# Reshaping a minibinder for phosphoglycerate mutase

Target, phosphoglycerate mutase from Candidatus Kaiserbacteria (possibly one domain of it): MKTIYFVRHGESDANVGERFSDDETVSLTQRGRSQAEALAKRCAKLPIDAIISSTMPRASETAAIISEAIGMPFELSAEFTERPLPISMHGRLRTDEAARRILEGWGKKTTEEGDEFERLKDRAGRALTLLADRPESHILVVSHGFFMRMVLARVIFGEEFTSDELGHILRAIPSTEKSHISVFRYHEDGREDPWKLWVWNDHAHLG

Starting minibinder: MKKYRFYDLRKTPYGIYADIEVPLTREEKTMVIQLFGILYEEGEASEEVLREYFDEEETKKYLKLLEKIEKARKERR

Computed backbone of the complex, before any changes:
């Protein structure tokens, strides 16, 4: 059995702005570093055998803080990056109700949005296969809020999950805590549905 | 006294969903996701809270699902 500790990066400049931003180069805020430090102390008590991070700086900075606390190097993978911000969201206020509905329901499901959903669904599948194929039993993954909800959809509903099912998740779980831990297990016994959610959105280390 | 700790999800180490071997239909999986949202927003999924979200027939479905999940959780102890 494998245990996967998916963690969300700490607060970044993209999270604190008045408007949605697609700046992939943003770094952690000071609060984001404090969140990552609290997370790292907890991770140092877990039996982690490997650390993998999204290539985005806010994730790799979080992974670096964890890496130092554990005394273990980390690897980078683009399979765990955040989705691109939809064009219809660019420049919208974070408090804009219509903008939040676009994220929750994926707007009006344009052809471009449908193609992006299928690419992200494929990527969630590849990310899980990558983890299942690794030799380590306890893997920590630093990733992002939307992508982790794609992974949740894939685990709950299976590889053929629909955009409507993702929409249910996005509406019911519109956000997650920065530096939270969500735990998944992979059963190696040949069962048809080997992925299970164990813990979602654990943030006890943040108080 | 036994305390079930769903009322402060931001402070518990266990989160909302545990790995239990309960066969769930696709509809029941959607209902579990809705329960995650209710637990996050309200801190609990009591009958009183559910009746604020759902009509009588839907509330019955959710209560039956919660009973099914709780039974499986107790049987793992």
């Amino acid at each position: 059995m494998k245990t996967i500790y998916f963690v969300r990066h700490g607060e970044s400049d993209a999270n604190v702005g008045e408007r949605f931003s697609d700046d992939e180069t943003v770094s952690l805020t000071q609060r984001g570093r404090s969140q990552a430090e609290a997370l790292a102390k907890r991770c140092a008590k877990l039996p982690i055998d490997a650390i993998i991070s999204s290539t985005m700086p806010r994730a790799s900075e979080t992974a670096a803080i964890i890496s130092e606390a554990i005394g273990m190097p980390f690897e980078l993978s683009a399979e765990f990056t955040e989705r691109p911000l939809p064009i219809s969201m660019h420049g919208r206020l974070r408090t804009d109700e219509a903008a939040r509905r676009i994220l929750e329901g994926w707007g009006k499901k344009t052809t471009e949005e449908g193609d992006e959903f299928e690419r992200l669904k494929d990527r969630a599948g590849r990310a899980l296969t990558l983890l299942a194929d690794r030799p380590e039993s306890h893997i920590l993954v630093v990733s992002h809020g939307f992508f982790m909800r794609m992974v949740l959809a894939r685990v709950i509903f299976g590889e053929e999950f629909t955009s409507d099912e993702l929409g249910h998740i996005l509406r019911a779980i519109p956000s997650t805590e920065k530096s939270h831990i969500s735990v998944f297990r992979y059963h190696e016994d040949g069962r048809e549905d080997p992925w299970k959610l164990w813990v979602w959105n654990d943030h006890a280390h943040l108080g | 006294m036994k305390k079930y700790r769903f009322y402060d999800l931001r402070k518990t180490p266990y989160g909302i969903y545990a790995d239990i071997e309960v066969p769930l239909t696709r509809e029941e999986k959607t209902m579990v996701i809705q329960l995650f949202g209710i637990l996050y927003e309200e801190g609990e999924a009591s009958e009183e809270v559910l009746r604020e979200y759902f009509d009588e027939e839907e509330t019955k479905k959710y209560l039956k699902l919660l009973e099914k999940i709780e039974k499986a959780r107790k049987e793992r102890r």

The site combines a helical surface of the target, including I156, F157, E165, H168 and I169, with a loop holding I173 and a strand running from K196 to W200. The binder's first helix lies across it, with R26, K29, T30, I33 and F36 making contact. All structures and binding effects here are computed, and none has been tested experimentally.

Each variant is compared with the reference, the best design so far. Mutations are always in the 77-residue binder, and the residues they touch are the target's.

## 1. E21W+R26Y

E21 forms a salt bridge with R191. R26 forms another with E165, rests against F157 and hydrogen-bonds to its backbone.

The variant is predicted to be severely damaging, and no reliable complex emerges. Neither aromatic replacement can form a salt bridge, so lost charge pairing is a plausible cause, though either mutation could be responsible.

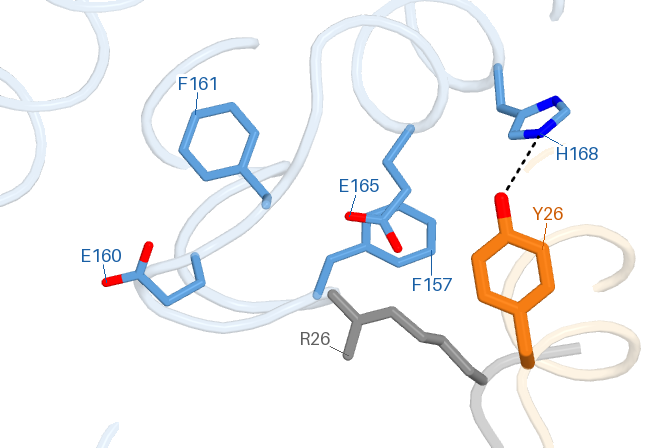
R26Y near target F157, E165 and H168, with the old side chain in gray, the new one in orange and target residues in blue. These views use one predicted model apiece and draw its polar contacts as dashes; a bond that most other predictions lack is treated as absent in the text.

## 2. T30L+I33S

T30 lies against H168, while I33 meets the hydrophobic pair F157 and I169.

This combination underperforms badly in silico and cannot be placed on the target with confidence. Serine probably leaves a greasy patch poorly covered, and the larger leucine may also crowd H168.

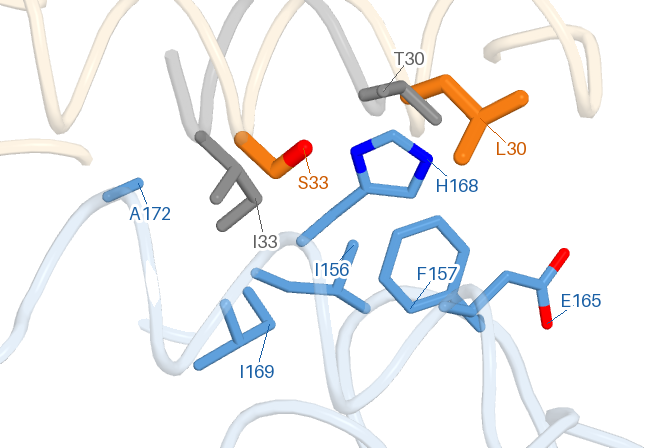
T30L and I33S beside target F157, H168 and I169.

## 3. T12K+G37W

Both original residues are peripheral: T12 grazes D202 and A204, and G37 grazes A172.

The pair is predicted to be damaging. W37 does reach A172, but K12 finds no lasting partner, the binder moves, and F36 loses I173. The bulky tryptophan may gain its contact at the expense of the helix's overall fit.

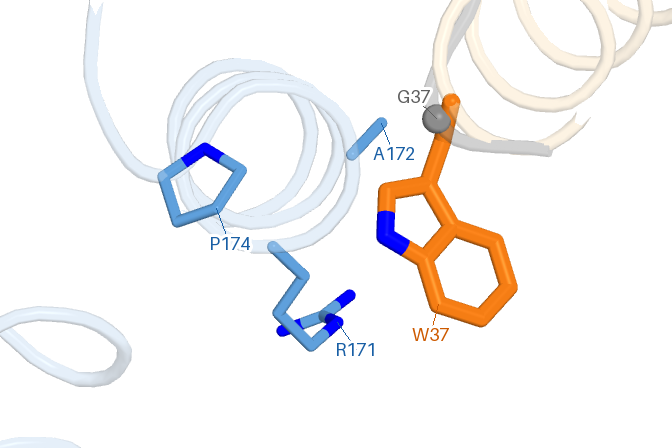
G37W next to target R171, A172 and P174.

## 4. E21N+I33V

These mutations replace the glutamate paired with R191 and shorten the isoleucine that touches F157 and I169.

The variant outperforms the starting design in silico and becomes the reference. In a shifted complex, V33 keeps both partners and adds I156 and H168, while N21 has no persistent contact. A smaller hydrophobic side chain may let the helix settle differently, although the credit cannot be divided. The R191 salt bridge appears dispensable, which points toward R26Y in variant 1.

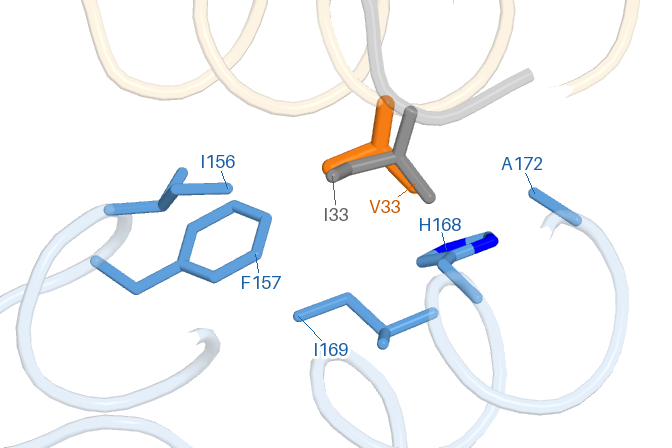
I33V among target I156, F157, H168 and I169.

## 5. L9F+V33I

L9 touches the target's Y5 and L46. V33, which here reverts to isoleucine, contacts I156, F157, H168 and I169.

The changes are predicted to be tolerated, with no gain, so the reference stays. The binder shifts, F9 holds no contact, and I33 keeps all of valine's partners except H168. Position 33 seems to accept either branched residue, so valine alone may not explain the previous gain.

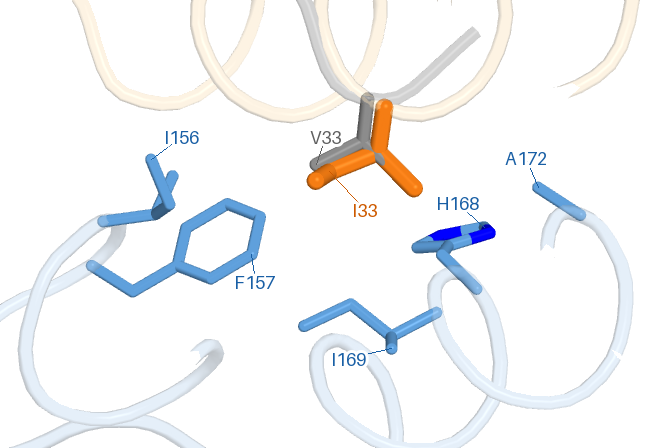
V33I facing target I156, F157, H168 and I169.

## 6. F6D+A18M

F6 only brushes D202. A18 sits against L197 and shares a backbone hydrogen bond with W198.

In silico, the variant is level with the reference and is not kept. D6 has no regular partner, while M18 preserves alanine's interactions despite some repositioning. A main-chain hydrogen bond can survive a side-chain swap, which likely explains the tolerance.

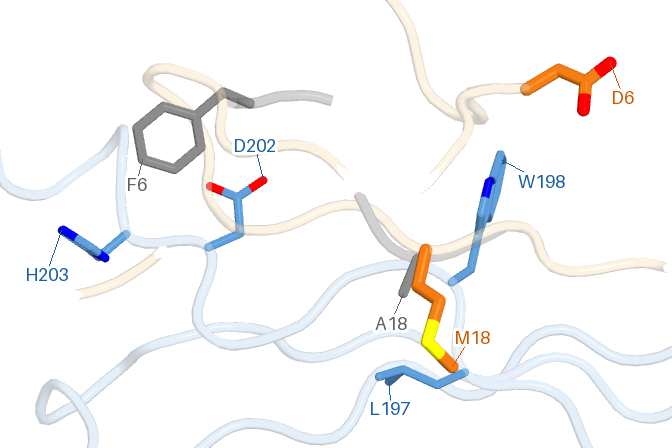
A18M and F6D with target L197, W198, D202 and H203.

## 7. Y17F+R26N

Y17 leans on W198. R26 touches F157 and E165, bonding to the backbone of the first and forming a salt bridge with the second.

Together the mutations are predicted to be highly damaging. In the altered complex, F17 retains W198 and adds V199, but N26 disengages. Position 26 is the likelier cause, since short, neutral asparagine has neither arginine's reach nor its charge.

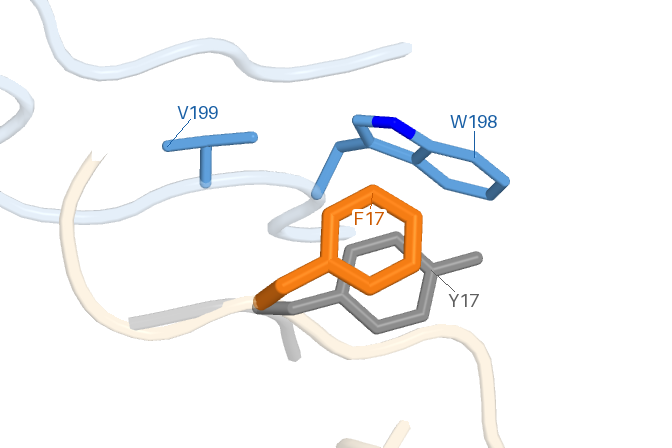
Y17F alongside target W198 and V199.

## 8. A18P+D19S

A18 provides the L197 contact and the backbone bond to W198, and D19 lightly touches both residues.

The variant underperforms in silico. The binder moves, and neither new residue stays in contact. Proline lacks an amide hydrogen and restricts the backbone, so it probably disrupts pairing with the target's strand, though S19 may contribute.

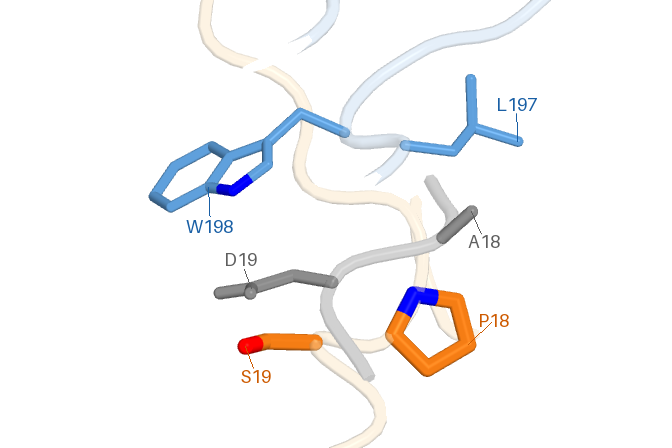
A18P and D19S opposite target L197 and W198.

## 9. Y17E+F36K

Here charges replace two aromatics: Y17, which meets W198, and F36, which meets I173 and L197.

The predicted damage is severe, leaving no dependable binding mode. Burying lysine among hydrophobic residues would be costly, and glutamate is a poor substitute for a ring against tryptophan. Either could account for the result.

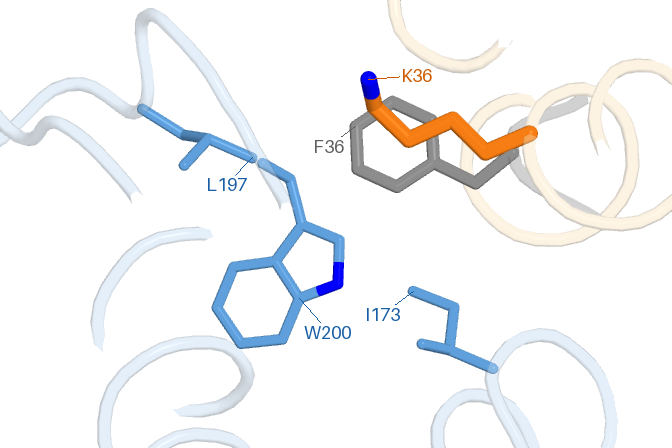
F36K near target I173, L197 and W200.

## 10. R10F+D19F

R10 has no consistent target partner, and D19 skims L197 and W198.

This pair underperforms by a wide margin in silico. F19 reaches L197 in a displaced complex, while F10 remains unengaged. The contacts do not explain so large a drop.

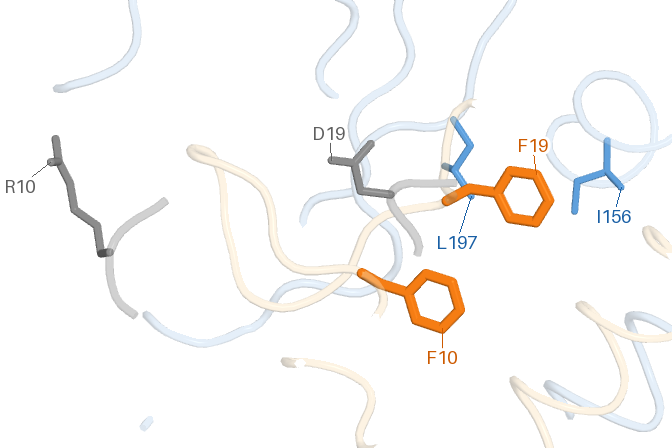
D19F and R10F with target I156 and L197, the old binder overlaid on the new pose.

## 11. Y7G+L9V

Y7 makes glancing contact with D202, and L9 rests on the target's Y5 and L46.

Trimming both is predicted to be tolerated, and the reference is unchanged. The binder shifts and neither replacement holds on to the target, suggesting that these loop contacts contribute little.

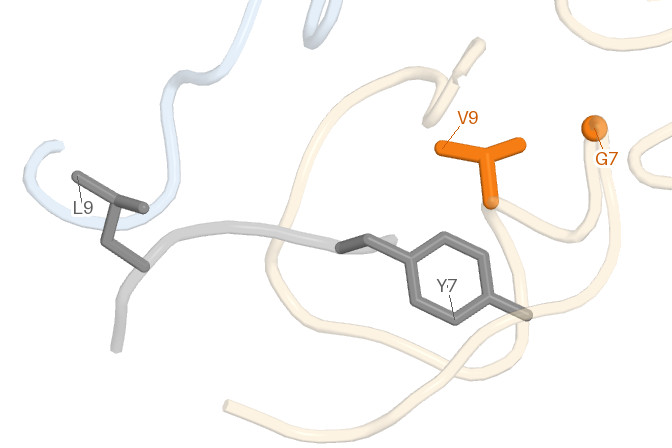
L9V and Y7G, with the old binder overlaid on the new pose and no target residue close enough to draw.

## 12. I16V+K29E

I16 shares a backbone hydrogen bond with W200. K29 lies along I156 and F157 and hydrogen-bonds to the I156 backbone.

The variant underperforms sharply in silico, with no trustworthy complex. Valine should be able to keep a main-chain bond, so suspicion falls on K29E. Glutamate is shorter, reverses the charge and cannot donate a hydrogen bond to a backbone carbonyl.

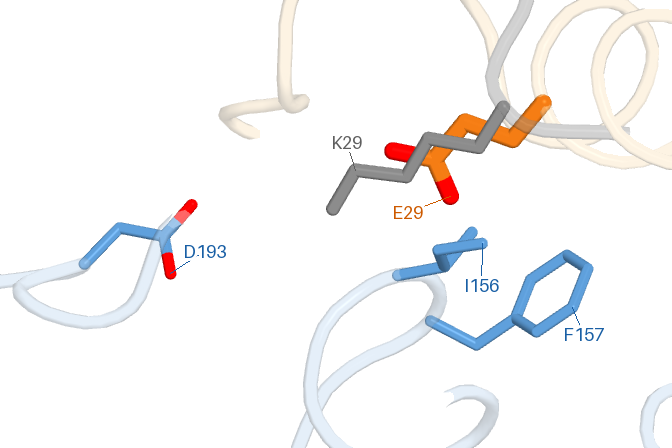
K29E beside target I156, F157 and D193.

## 13. D8K+Y14H

D8 just reaches the target's R42, while Y14 spreads over H203, A204 and G207.

These mutations are predicted to be tolerated but bring no advantage, so they are dropped. After a shift, K8 has no stable partner and H14 keeps only A204. Tyrosine's broader coverage seems optional at this edge.

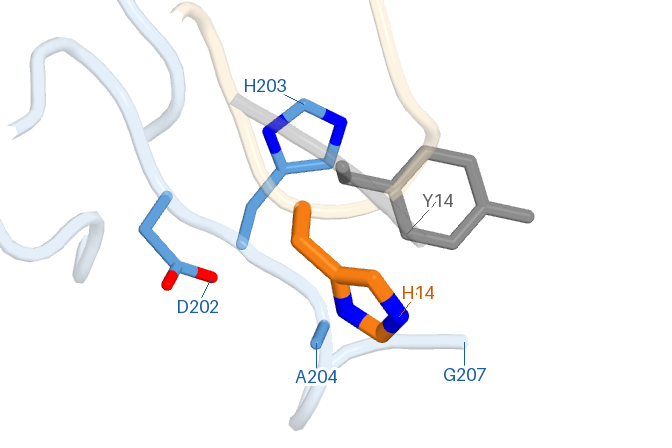
Y14H by target D202, H203, A204 and G207.

## 14. R26Y+K29I

Both original side chains touch F157. R26 also bonds to its backbone and pairs with E165, while K29 bonds to the I156 backbone.

Replacing them is predicted to be very damaging, and the binder's placement becomes uncertain. Tyrosine and isoleucine offer nonpolar surface but lack the charged tips, which are probably what anchors this end of the helix.

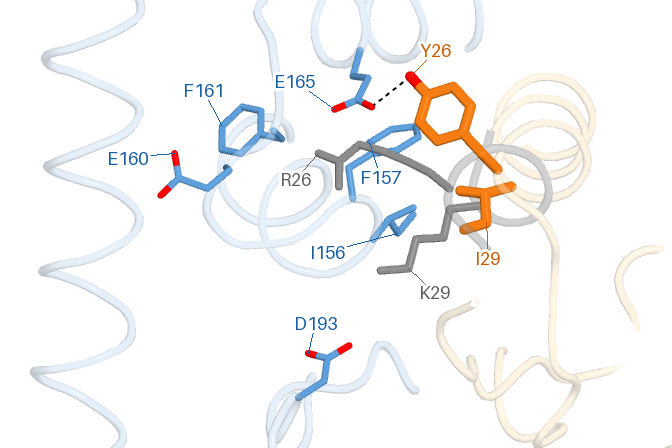
R26Y and K29I near target I156, F157 and E165.

## 15. F6I+A18V

F6 sits at the fringe near D202. A18 touches L197 and pairs with the W198 backbone.

The variant matches the reference in silico without replacing it. The binder adjusts, I6 makes no lasting contact, and V18 keeps alanine's interactions while also nestling against W198. As with methionine, preserving the backbone bond seems to matter more than adding bulk.

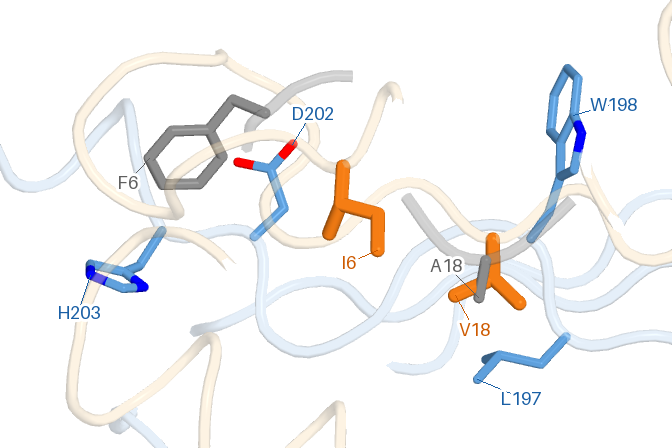
A18V and F6I with target L197, W198, D202 and H203.

## 16. A18L+R26W

This variant enlarges A18, beside L197 and W198, and replaces R26, the partner of F157 and E165.

It is predicted to be strongly damaging, and no convincing complex forms. Since position 18 accepts methionine and valine, the likelier cause is tryptophan, which cannot reproduce arginine's salt bridge.

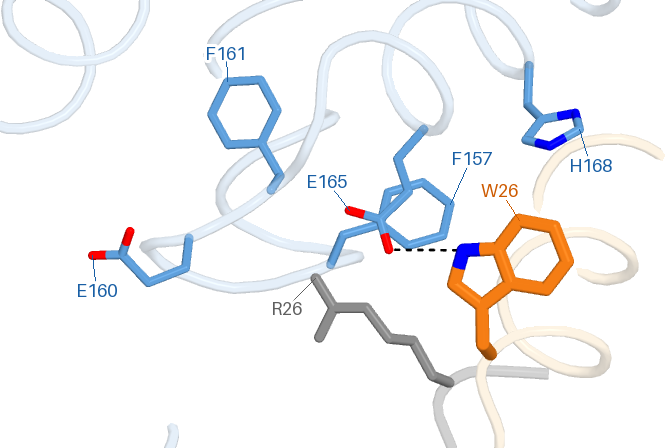
R26W near target F157, E165 and H168.

## 17. F36M+Y40M

F36 contacts I173 and L197, while Y40 only grazes E177 and N201.

The double mutation is predicted to be advantageous and becomes the reference. M36 retains both partners and adds L152 and W200, and M40 settles against I173 and N201. Elsewhere, N21 gains a hydrogen bond to K196, T30 gains a backbone hydrogen bond to H168, and Q34 now touches H168. Flexible methionines may fit this surface better than rigid rings, although neither is tested alone.

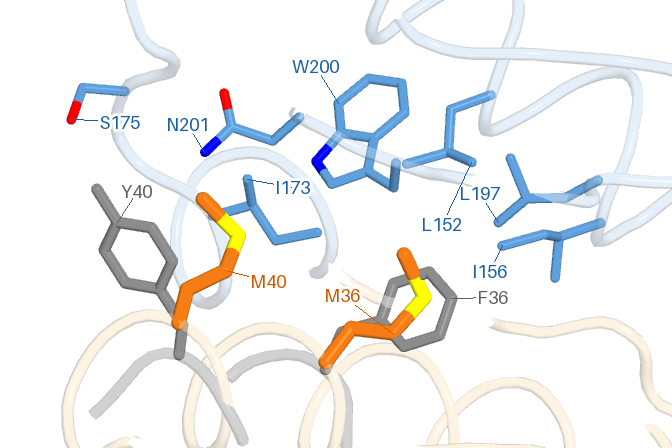
F36M and Y40M among target L152, I173, L197, W200 and N201.

## 18. Y17F+D19E

In the new reference, both Y17 and D19 lie against W198, and Y17 also hydrogen-bonds to it.

The pair is predicted to be tolerated, with no improvement, and is not carried forward. E19 keeps its contact, F17 only skims W198 and V199, and I20 and N21 lose their hydrogen bonds to K196. These bonds therefore seem nonessential, and the tolerance of F17 further implicates R26N in variant 7.

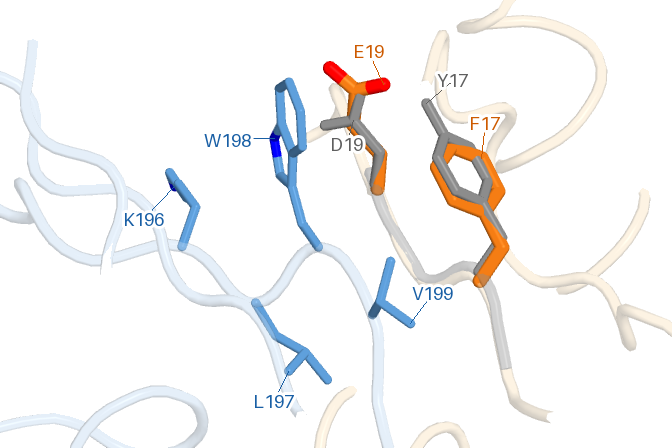
D19E and Y17F along target K196, L197, W198 and V199.

## What the target wants

The best design is variant 17, which carries E21N+I33V+F36M+Y40M. It far outperforms the start in silico, and its interface is predicted with confidence.

Final sequence: MKKYRFYDLRKTPYGIYADINVPLTREEKTMVVQLMGILMEEGEASEEVLREYFDEEETKKYLKLLEKIEKARKERR

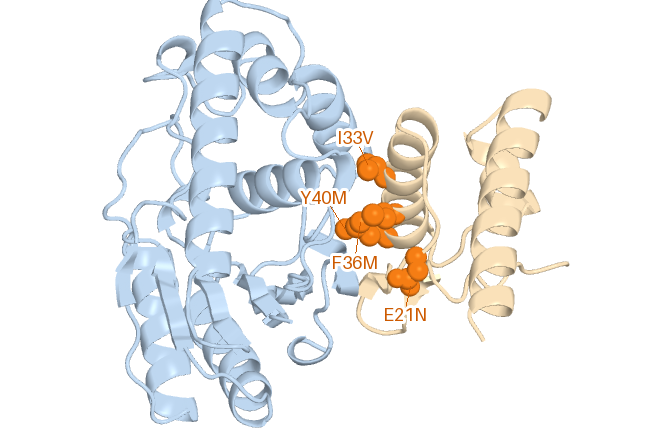
The whole final complex, with the target in pale blue, the binder in pale orange and side chains that differ from the start as orange spheres.

On the binder's helix, the predictions favor long, positively charged side chains at 26 and 29: arginine for E165 and the F157 backbone, and lysine for the I156 backbone. Every variant replacing either fares much worse, though each also carries a second mutation. Farther along, they favor valine or isoleucine at 33 against I156, F157 and I169, and methionines at 36 and 40 around I173, with T30 and Q34 meeting H168.

Beside the target's strand and the loop after it, the favored arrangement is backbone pairing, from binder Y14, I16 and A18 to H203, W200 and W198. An aromatic at 17 suits W198, and alanine, valine or methionine fits at 18. Positions 6 to 9 appear permissive.

The predictions argue against losing the charges at 26 and 29 and, more tentatively, against polar residues at 33 or 36, proline at 18 and a bulky residue at 37.